How does a small helical protein hold on to a surface where positive charges surround a few exposed nonpolar side chains? This site on an ADF-H domain-containing protein from Pichiaceae yeasts poses that problem, mixing flexible arginines and lysines with leucine, proline and valine.

Target sequence: MSQSICKIPSTTKQQLRKFRLTPIKQSTTTIPTQLYKIDKEQELQLDESLDLENFDDLAEELPDNSPCYILMNYGYTKPDGRFVSPLVGIYWRPDTARGEAKMLYAGAVELFKKEVGCNMWLECSDEDEIPDLKAEIEK

Starting 90-residue minibinder: HLLGGLLSKEQIKELIKETKEDNVELKKGFKQMKQQFKDAVKHFENAPKKSEEVMADFLEDIEIFTDFAIDFVEQMIENRILLAILRALQ

Predicted starting complex, target first:
Amino acid sequence: MSQSICKIPSTTKQQLRKFRLTPIKQSTTTIPTQLYKIDKEQELQLDESLDLENFDDLAEELPDNSPCYILMNYGYTKPDGRFVSPLVGIYWRPDTARGEAKMLYAGAVELFKKEVGCNMWLECSDEDEIPDLKAEIEK
Amino acid sequence: HLLGGLLSKEQIKELIKETKEDNVELKKGFKQMKQQFKDAVKHFENAPKKSEEVMADFLEDIEIFTDFAIDFVEQMIENRILLAILRALQ
Repeated sequence: MSQSICKIPSTTKQQLRKFRLTPIKQSTTTIPTQLYKIDKEQELQLDESLDLENFDDLAEELPDNSPCYILMNYGYTKPDGRFVSPLVGIYWRPDTARGEAKMLYAGAVELFKKEVGCNMWLECSDEDEIPDLKAEIEK
Repeated sequence: HLLGGLLSKEQIKELIKETKEDNVELKKGFKQMKQQFKDAVKHFENAPKKSEEVMADFLEDIEIFTDFAIDFVEQMIENRILLAILRALQ
């Protein structure tokens, strides 16, 4: 059976690699964040690049009625004093998204995860869960 | 795939410059990740007891660094190959 398969264009792959290879410094006060979408041609695209002031500000940037994939370079200082900067992927999947979109993004999530190569992968369906994600990253 | 016959001498020169600048930034990033890993090793060595929690934390630190290092090496190799091609076209 011939099916439409989500593809990752070479430009998107280059953007992902650049993001992975640009760790943040301890002096950095913002959180580099990228939102990815699947376009109408069923290709994965970088939709938006953000520098969040706080992790909780992510909630304001999430689409209300559509899934997306989020890539974040989250630098923080552990309680033991060490600075670390894990690469975090987040699958935003709101219950209010249309069924077709839910299926499309669920079908492509493993492709995205493989290409991104995150150190951590998290999932979120409600903005109220955002503080729990921060706690999970820092655990 | 580069189309050497379609690139001007000035375009080739600019691509060489950009690739060298990319290598400089890549090396800065690697130095930062190397320092994070050195700090992780020191923390592990200084732990009075190698508890399950301490071991898990250190294994995560190893994974983070090794994943970065693999990507770094791959990109440096690709840039070296690109530079060799561009220099041959000058």

Every structure and outcome here is predicted by computation, and none is measured. Each design alters the working design, the best so far, and all changes are to the binder.

## Design 1

What do H1N and F72Y do to the starting design?

Predicted affinity falls sharply, and no reliable binding arrangement emerges. Binder His1, in a loop, has no lasting target contact, and Phe72 on helix 3 only grazes target Leu21, so the contacts do not explain the loss.

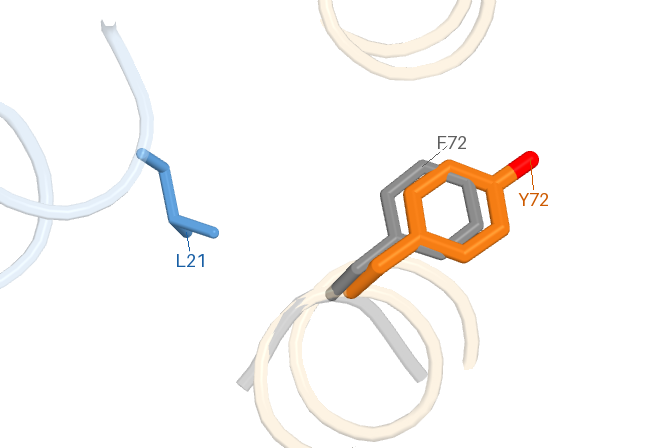
F72Y beside target Leu21, with the old side chain gray, the new one orange and target residues blue. Throughout, dashed lines are the polar contacts of just the one model drawn; only those that persist from model to model count as bonds in the text.

## Design 2

How do D61S, I64N and F68L fare on helix 3?

The ranking is essentially unchanged. Ser61 gives up a salt bridge to target Arg82, and Leu68 loses the ring's packing against target Leu21 and Pro23. Asn64 replaces packing on target Asn119 with a hydrogen bond, which may compensate. The starting design stays.

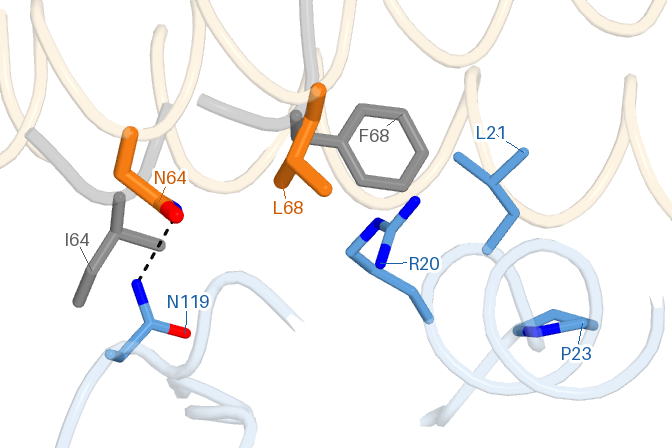
F68L and I64N with target Arg20, Leu21, Pro23 and Asn119.

## Design 3

What follows from D39E, D57T and D61M?

The predicted loss is large, and the binder cannot be placed reliably. All three original aspartates meet target Arg82: Asp39 packs against it, while Asp57 and Asp61 form salt bridges, Asp57 also with target Lys78. Removing two negative charges may leave this basic patch poorly matched.

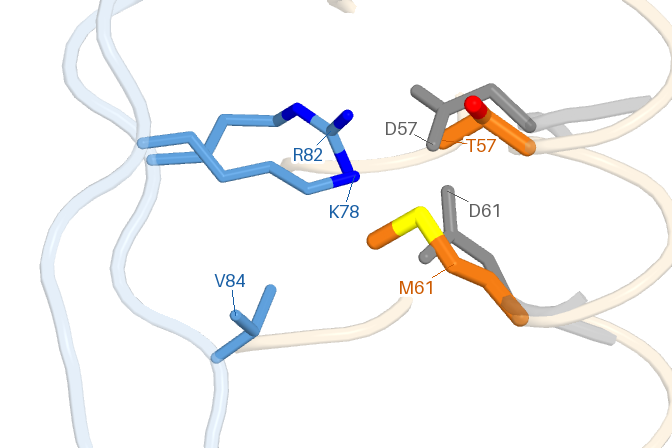
D61M and D57T near target Lys78, Arg82 and Val84.

## Design 4

What happens with H43Y and D57F?

The design ranks lower. Tyr43 on helix 2 rests against target Asp80 and Arg82 as histidine does, but Phe57 loses the salt bridges to target Lys78 and Arg82 and finds no replacement. Binder Gln36 also leaves target Phe83. The lost charge pairing may contribute.

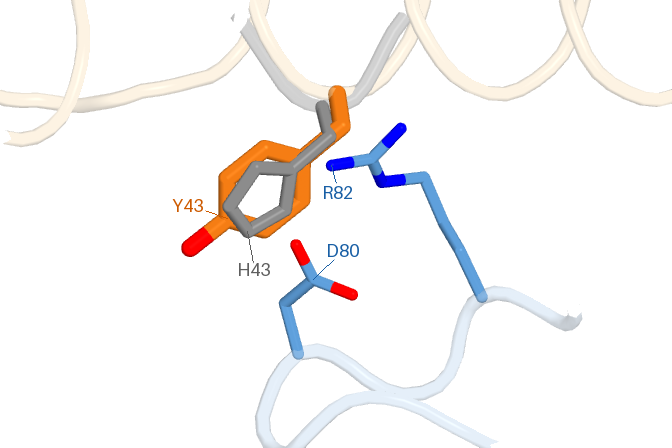
H43Y beside target Asp80 and Arg82.

## Design 5

Where do Q36F, H43M and D71P leave the binder?

Computed binding goes down steeply, with no dependable complex. Phenylalanine cannot reproduce the hydrogen bonds from binder Gln36 to target Ser85, and methionine replaces a ring lying against target Asp80 and Arg82. Proline removes a salt bridge to target Arg20 and probably distorts helix 3. Any of these could matter.

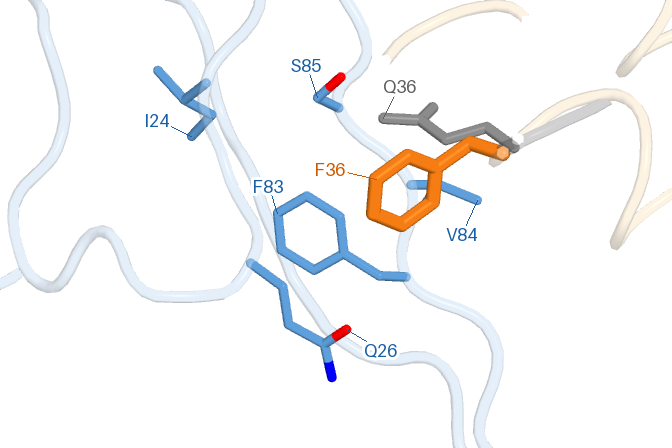
Q36F among target Ile24, Phe83, Val84 and Ser85.

## Design 6

What is the effect of pairing H43A with D61S?

The pair is expected to reduce affinity greatly, and the binder's position becomes uncertain. Binder His43 and Asp61 both engage target Arg82, through packing and charge respectively. Since design 2 accommodates D61S, the trouble may lie in weakening both contacts together.

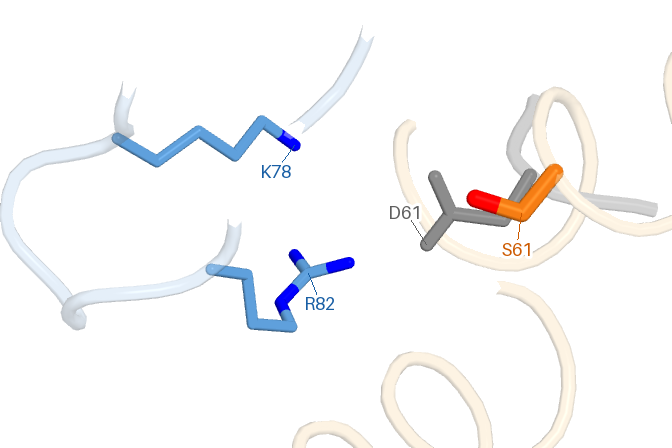
D61S near target Lys78 and Arg82.

## Design 7

How does the binder respond to H43M and E74W?

It ranks far lower and has no clear placement. Tryptophan cannot keep the salt bridge from binder Glu74 to target Arg17, while Met43 alters the side chain facing target Asp80 and Arg82. Disturbing both ends of the interface is a plausible cause.

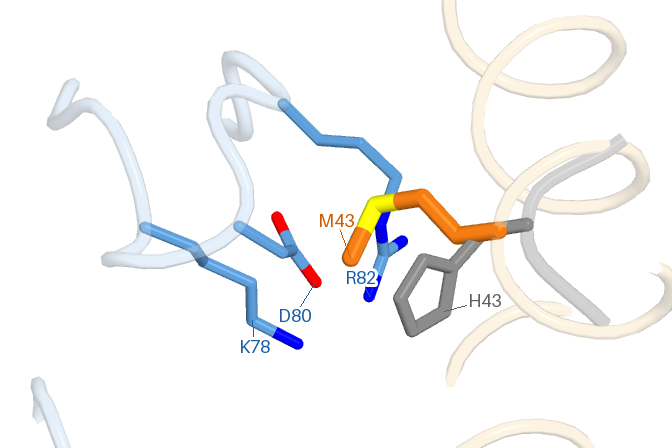
H43M with target Lys78, Asp80 and Arg82.

## Design 8

What comes of G29W and I64N?

There is a large predicted loss, with no trustworthy binding geometry. Binder Gly29 on helix 2 just brushes target Pro23, so tryptophan may crowd that loop. I64N, opposite target Asn119, is less suspect because design 2 tolerates it.

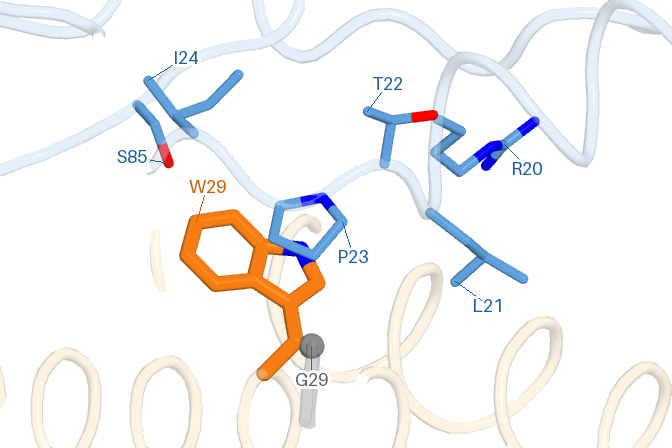
G29W beside target Leu21, Thr22, Pro23 and Ile24.

## Design 9

What do G29L and M33I do on helix 2?

Predicted affinity falls a long way. Both original residues face target Pro23, but the binder now sits differently: Leu29 lies against target Met103 and Leu104, and Ile33 skims target Met1, Ile5 and Met103. Bulk at position 29 may again obstruct the original fit.

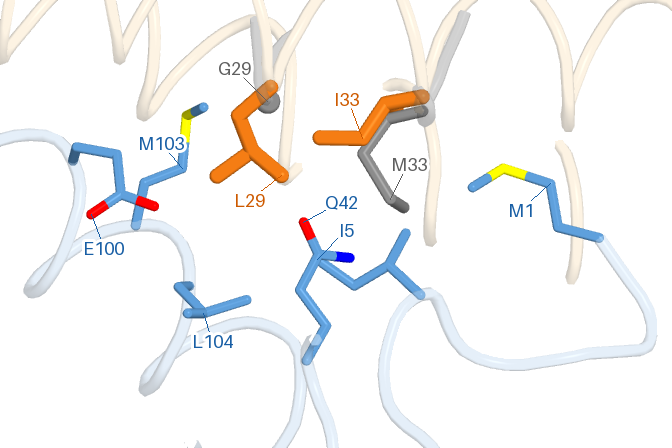
G29L and M33I with target Met1, Ile5, Met103 and Leu104.

## Design 10

How do E25I, M33A and I64N fare together?

Predicted affinity rises, and this becomes the working design. Ile25 lightly touches target Thr22 and Pro23, where glutamate has no lasting contact. Ala33 gives up methionine's packing on target Pro23, and Asn64 hydrogen-bonds to target Asn119, pairing two amides. Binder Gln75 gains a hydrogen bond to target Gln14.

No single change can take the credit. Binder Asp57 also loses both salt bridges, so they appear dispensable here and may not fully explain design 4.

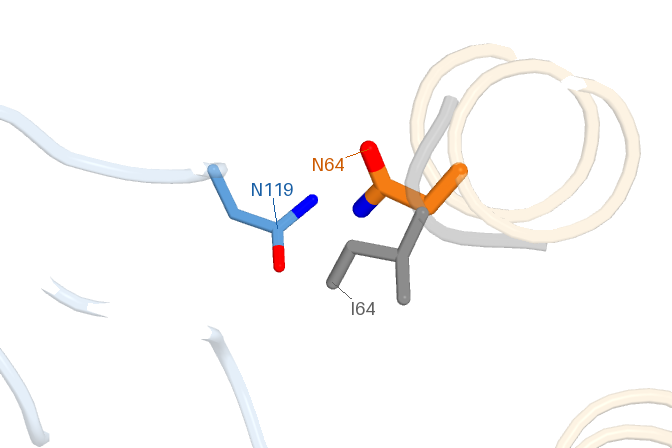
I64N beside target Asn119.

## Design 11

What happens when E45K and F68K are added?

Computed binding goes down sharply. Binder position 45 has no persistent contact either way. Phe68 packs against target Leu21, whereas Lys68 only grazes target Arg20, Leu21 and Ser85, and binder Gln75 loses its contacts with target Gln14 and Leu21. A positive charge probably suits this leucine and its basic neighbors poorly.

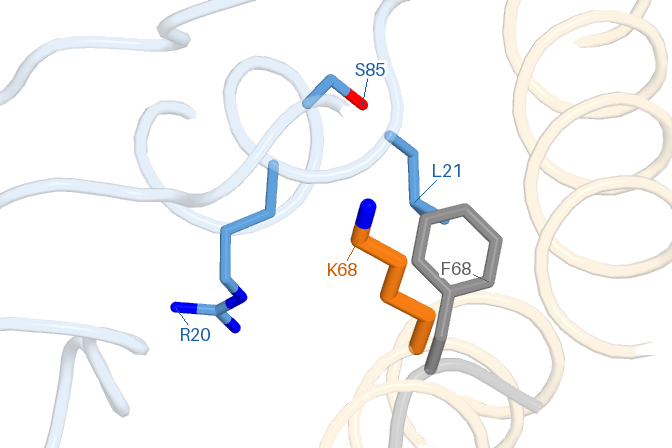
F68K with target Arg20, Leu21 and Ser85.

## Design 12

What results from K28H, D71N and Q75R?

The design ranks far lower, without a credible complex. Binder Lys28 only skims target Pro23, but Asp71 pairs with target Arg17 and Arg20, and Gln75 hydrogen-bonds to target Gln14 and Arg17. Removing an acid and adding an arginine here likely trades attraction for repulsion.

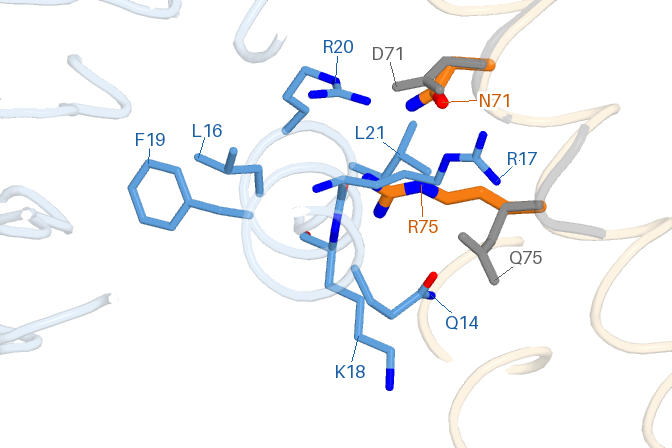
Q75R and D71N among target Gln14, Arg17, Arg20 and Leu21.

## Design 13

How do G29K, Q36M and E78D affect the working design?

They bring a large predicted loss and leave its placement unresolved. Lys29 adds bulk near target Leu21 and Pro23, Met36 lacks the amide that bonds to target Ser85, and Asp78 shortens the acid reaching target Arg17. Their effects cannot be separated.

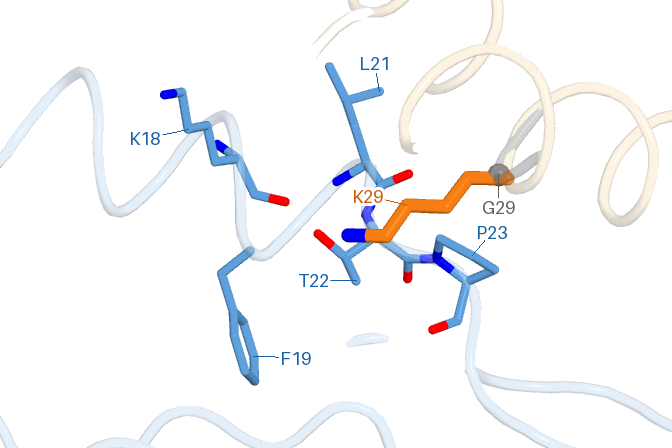
G29K near target Leu21, Thr22 and Pro23.

## Design 14

What do D61V and F72N do together?

Predicted affinity falls steeply, and no reliable complex forms. In the working design, Asp61 only brushes target Arg82, as Phe72 does target Leu21, so the contacts explain little. Phe72 might support the binder's own fold.

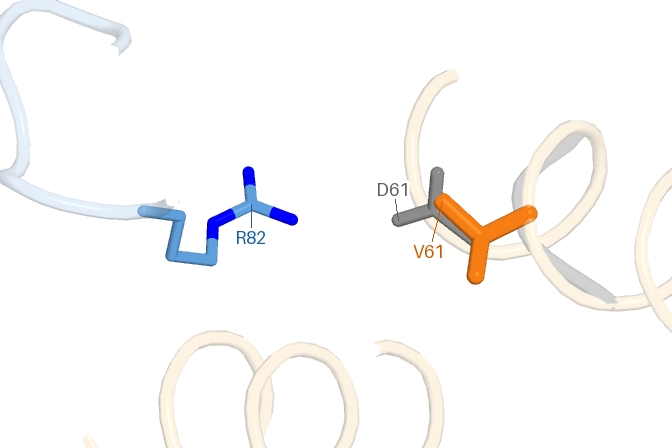
D61V beside target Arg82.

## Design 15

Where does a design with Q32R, F72R and E78N rank?

It ranks much lower, with no settled position. Binder Gln32 lies against target Pro23 and hydrogen-bonds to the backbone of target Ile24, while Glu78 pairs with target Arg17 and Phe72 grazes target Leu21. All three changes make the binder more positive, probably a poor match for this site.

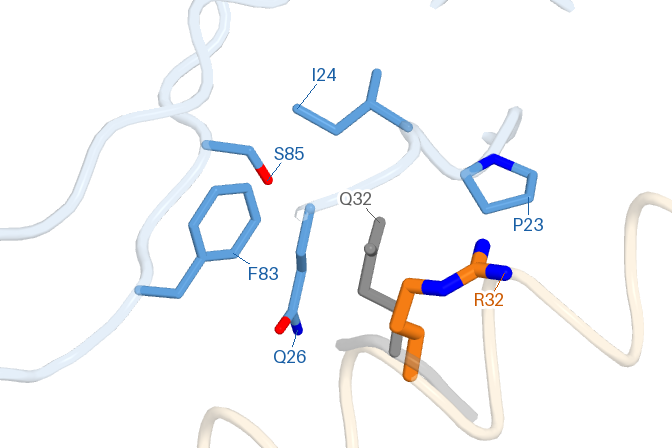
Q32R with target Pro23, Ile24 and Ser85.

## Design 16

What follows from D22W and I77E?

Computed binding goes up, and both changes join the working design. Trp22 on helix 2 exchanges a salt bridge with target Lys18 for packing against it, plausibly because a broad ring suits lysine's long carbon chain. Binder Ile25 now settles against target Thr22. Position 77 has no lasting contact before or after, though its new charge could contribute.

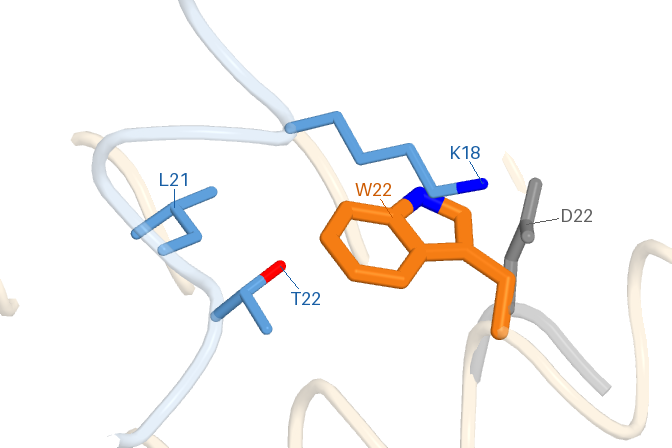
D22W with target Lys18, Leu21 and Thr22.

## Design 17

What is the effect of W22M, F68Y and D71W?

They are expected to reduce affinity greatly, and the binding geometry becomes uncertain. Met22 removes the ring on target Lys18, Tyr68 adds a hydroxyl near target Leu21, and Trp71 cannot form salt bridges to target Arg17 and Arg20. The missing acid is one plausible cause.

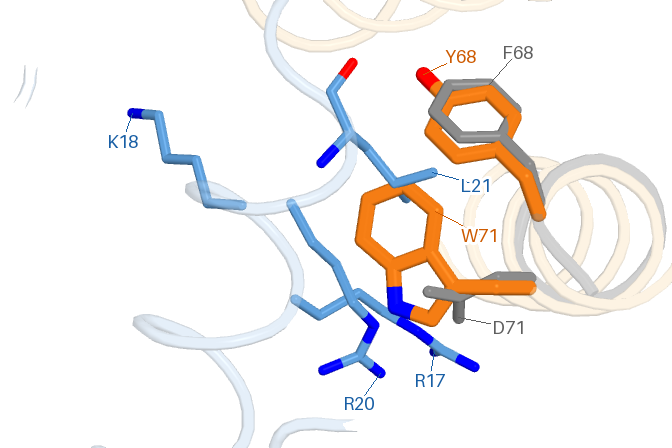
D71W and F68Y among target Arg17, Lys18, Arg20 and Leu21.

## Design 18

How does the binder fare with K9P, H43A and F72Y?

Predicted affinity holds about level, and the changes are not kept. Position 9 has no persistent target contact, and Tyr72 grazes target Leu21 as phenylalanine does. Ala43 loses histidine's hydrogen bond and packing with target Asp80 but still meets target Arg82. Neither H43A nor F72Y is therefore always costly.

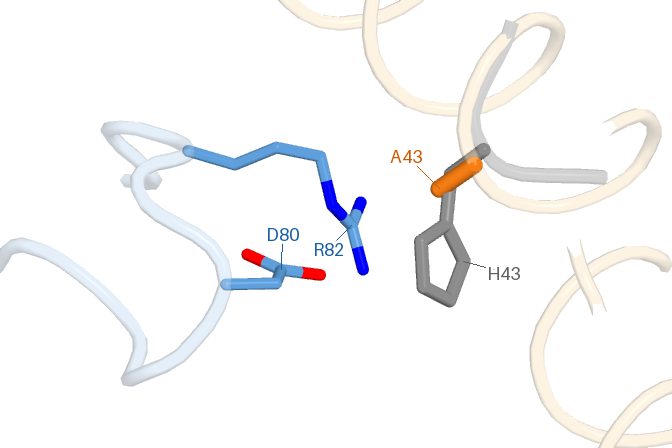
H43A beside target Asp80 and Arg82.

## Design 19

What comes of Q32I, D71Y and E78A?

The predicted loss is large, with no dependable placement. Ile32 cannot make glutamine's hydrogen bond to the backbone of target Ile24. Tyr71 and Ala78 remove acids that pair with target Arg17 and, for position 71, Arg20. Nonpolar surface probably cannot replace these polar contacts.

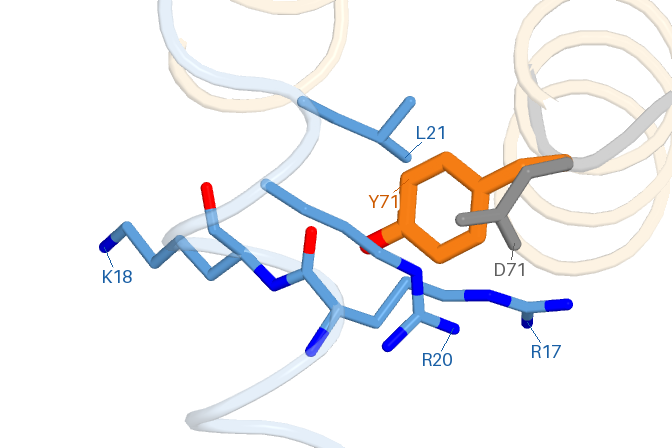
D71Y with target Arg17, Lys18, Arg20 and Leu21.

## What the target wants

Design 16 is the best overall, carrying D22W, E25I, M33A, I64N and I77E. It ranks far higher than the start, and its interface is predicted with confidence.

Final sequence: HLLGGLLSKEQIKELIKETKEWNVILKKGFKQAKQQFKDAVKHFENAPKKSEEVMADFLEDIENFTDFAIDFVEQMEENRILLAILRALQ

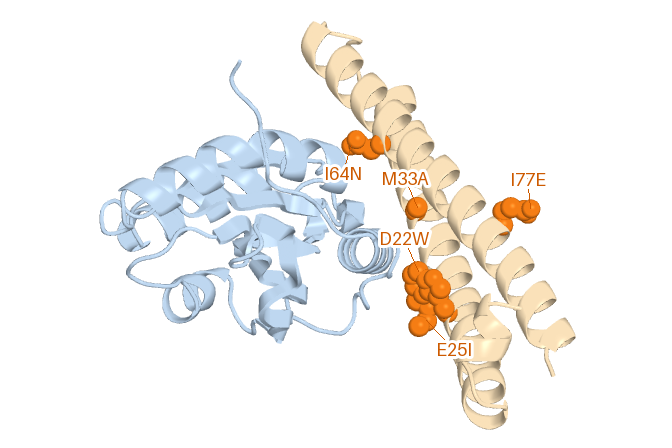
The final complex, with the target pale blue, the binder pale orange and side chains that differ from the start as orange spheres.

The predictions favor an acidic face on binder helix 3, with Asp71, Glu74 and Glu78 pairing with target Arg17, Asp71 also reaching target Arg20, and neutral Gln75 adding a hydrogen bond. Beside it they favor nonpolar packing: binder Leu26 and Phe68 on target Leu21, Trp22 on target Lys18, and Ile25 on target Thr22.

Amides suit the loops, with binder Gln32, Gln36 and Asn64 bonding to the target's Ile24 backbone, Ser85 and Asn119 respectively. Binder Asp39 and His43 cover target Arg82, although alanine at 43 can be tolerated.

The predictions disfavor bulk at binder position 29, added positive charge facing the arginines, removal of the acids around target Arg17, and disturbing several partners of target Arg82 at once. Because every design combines changes, these preferences for individual positions remain inferences.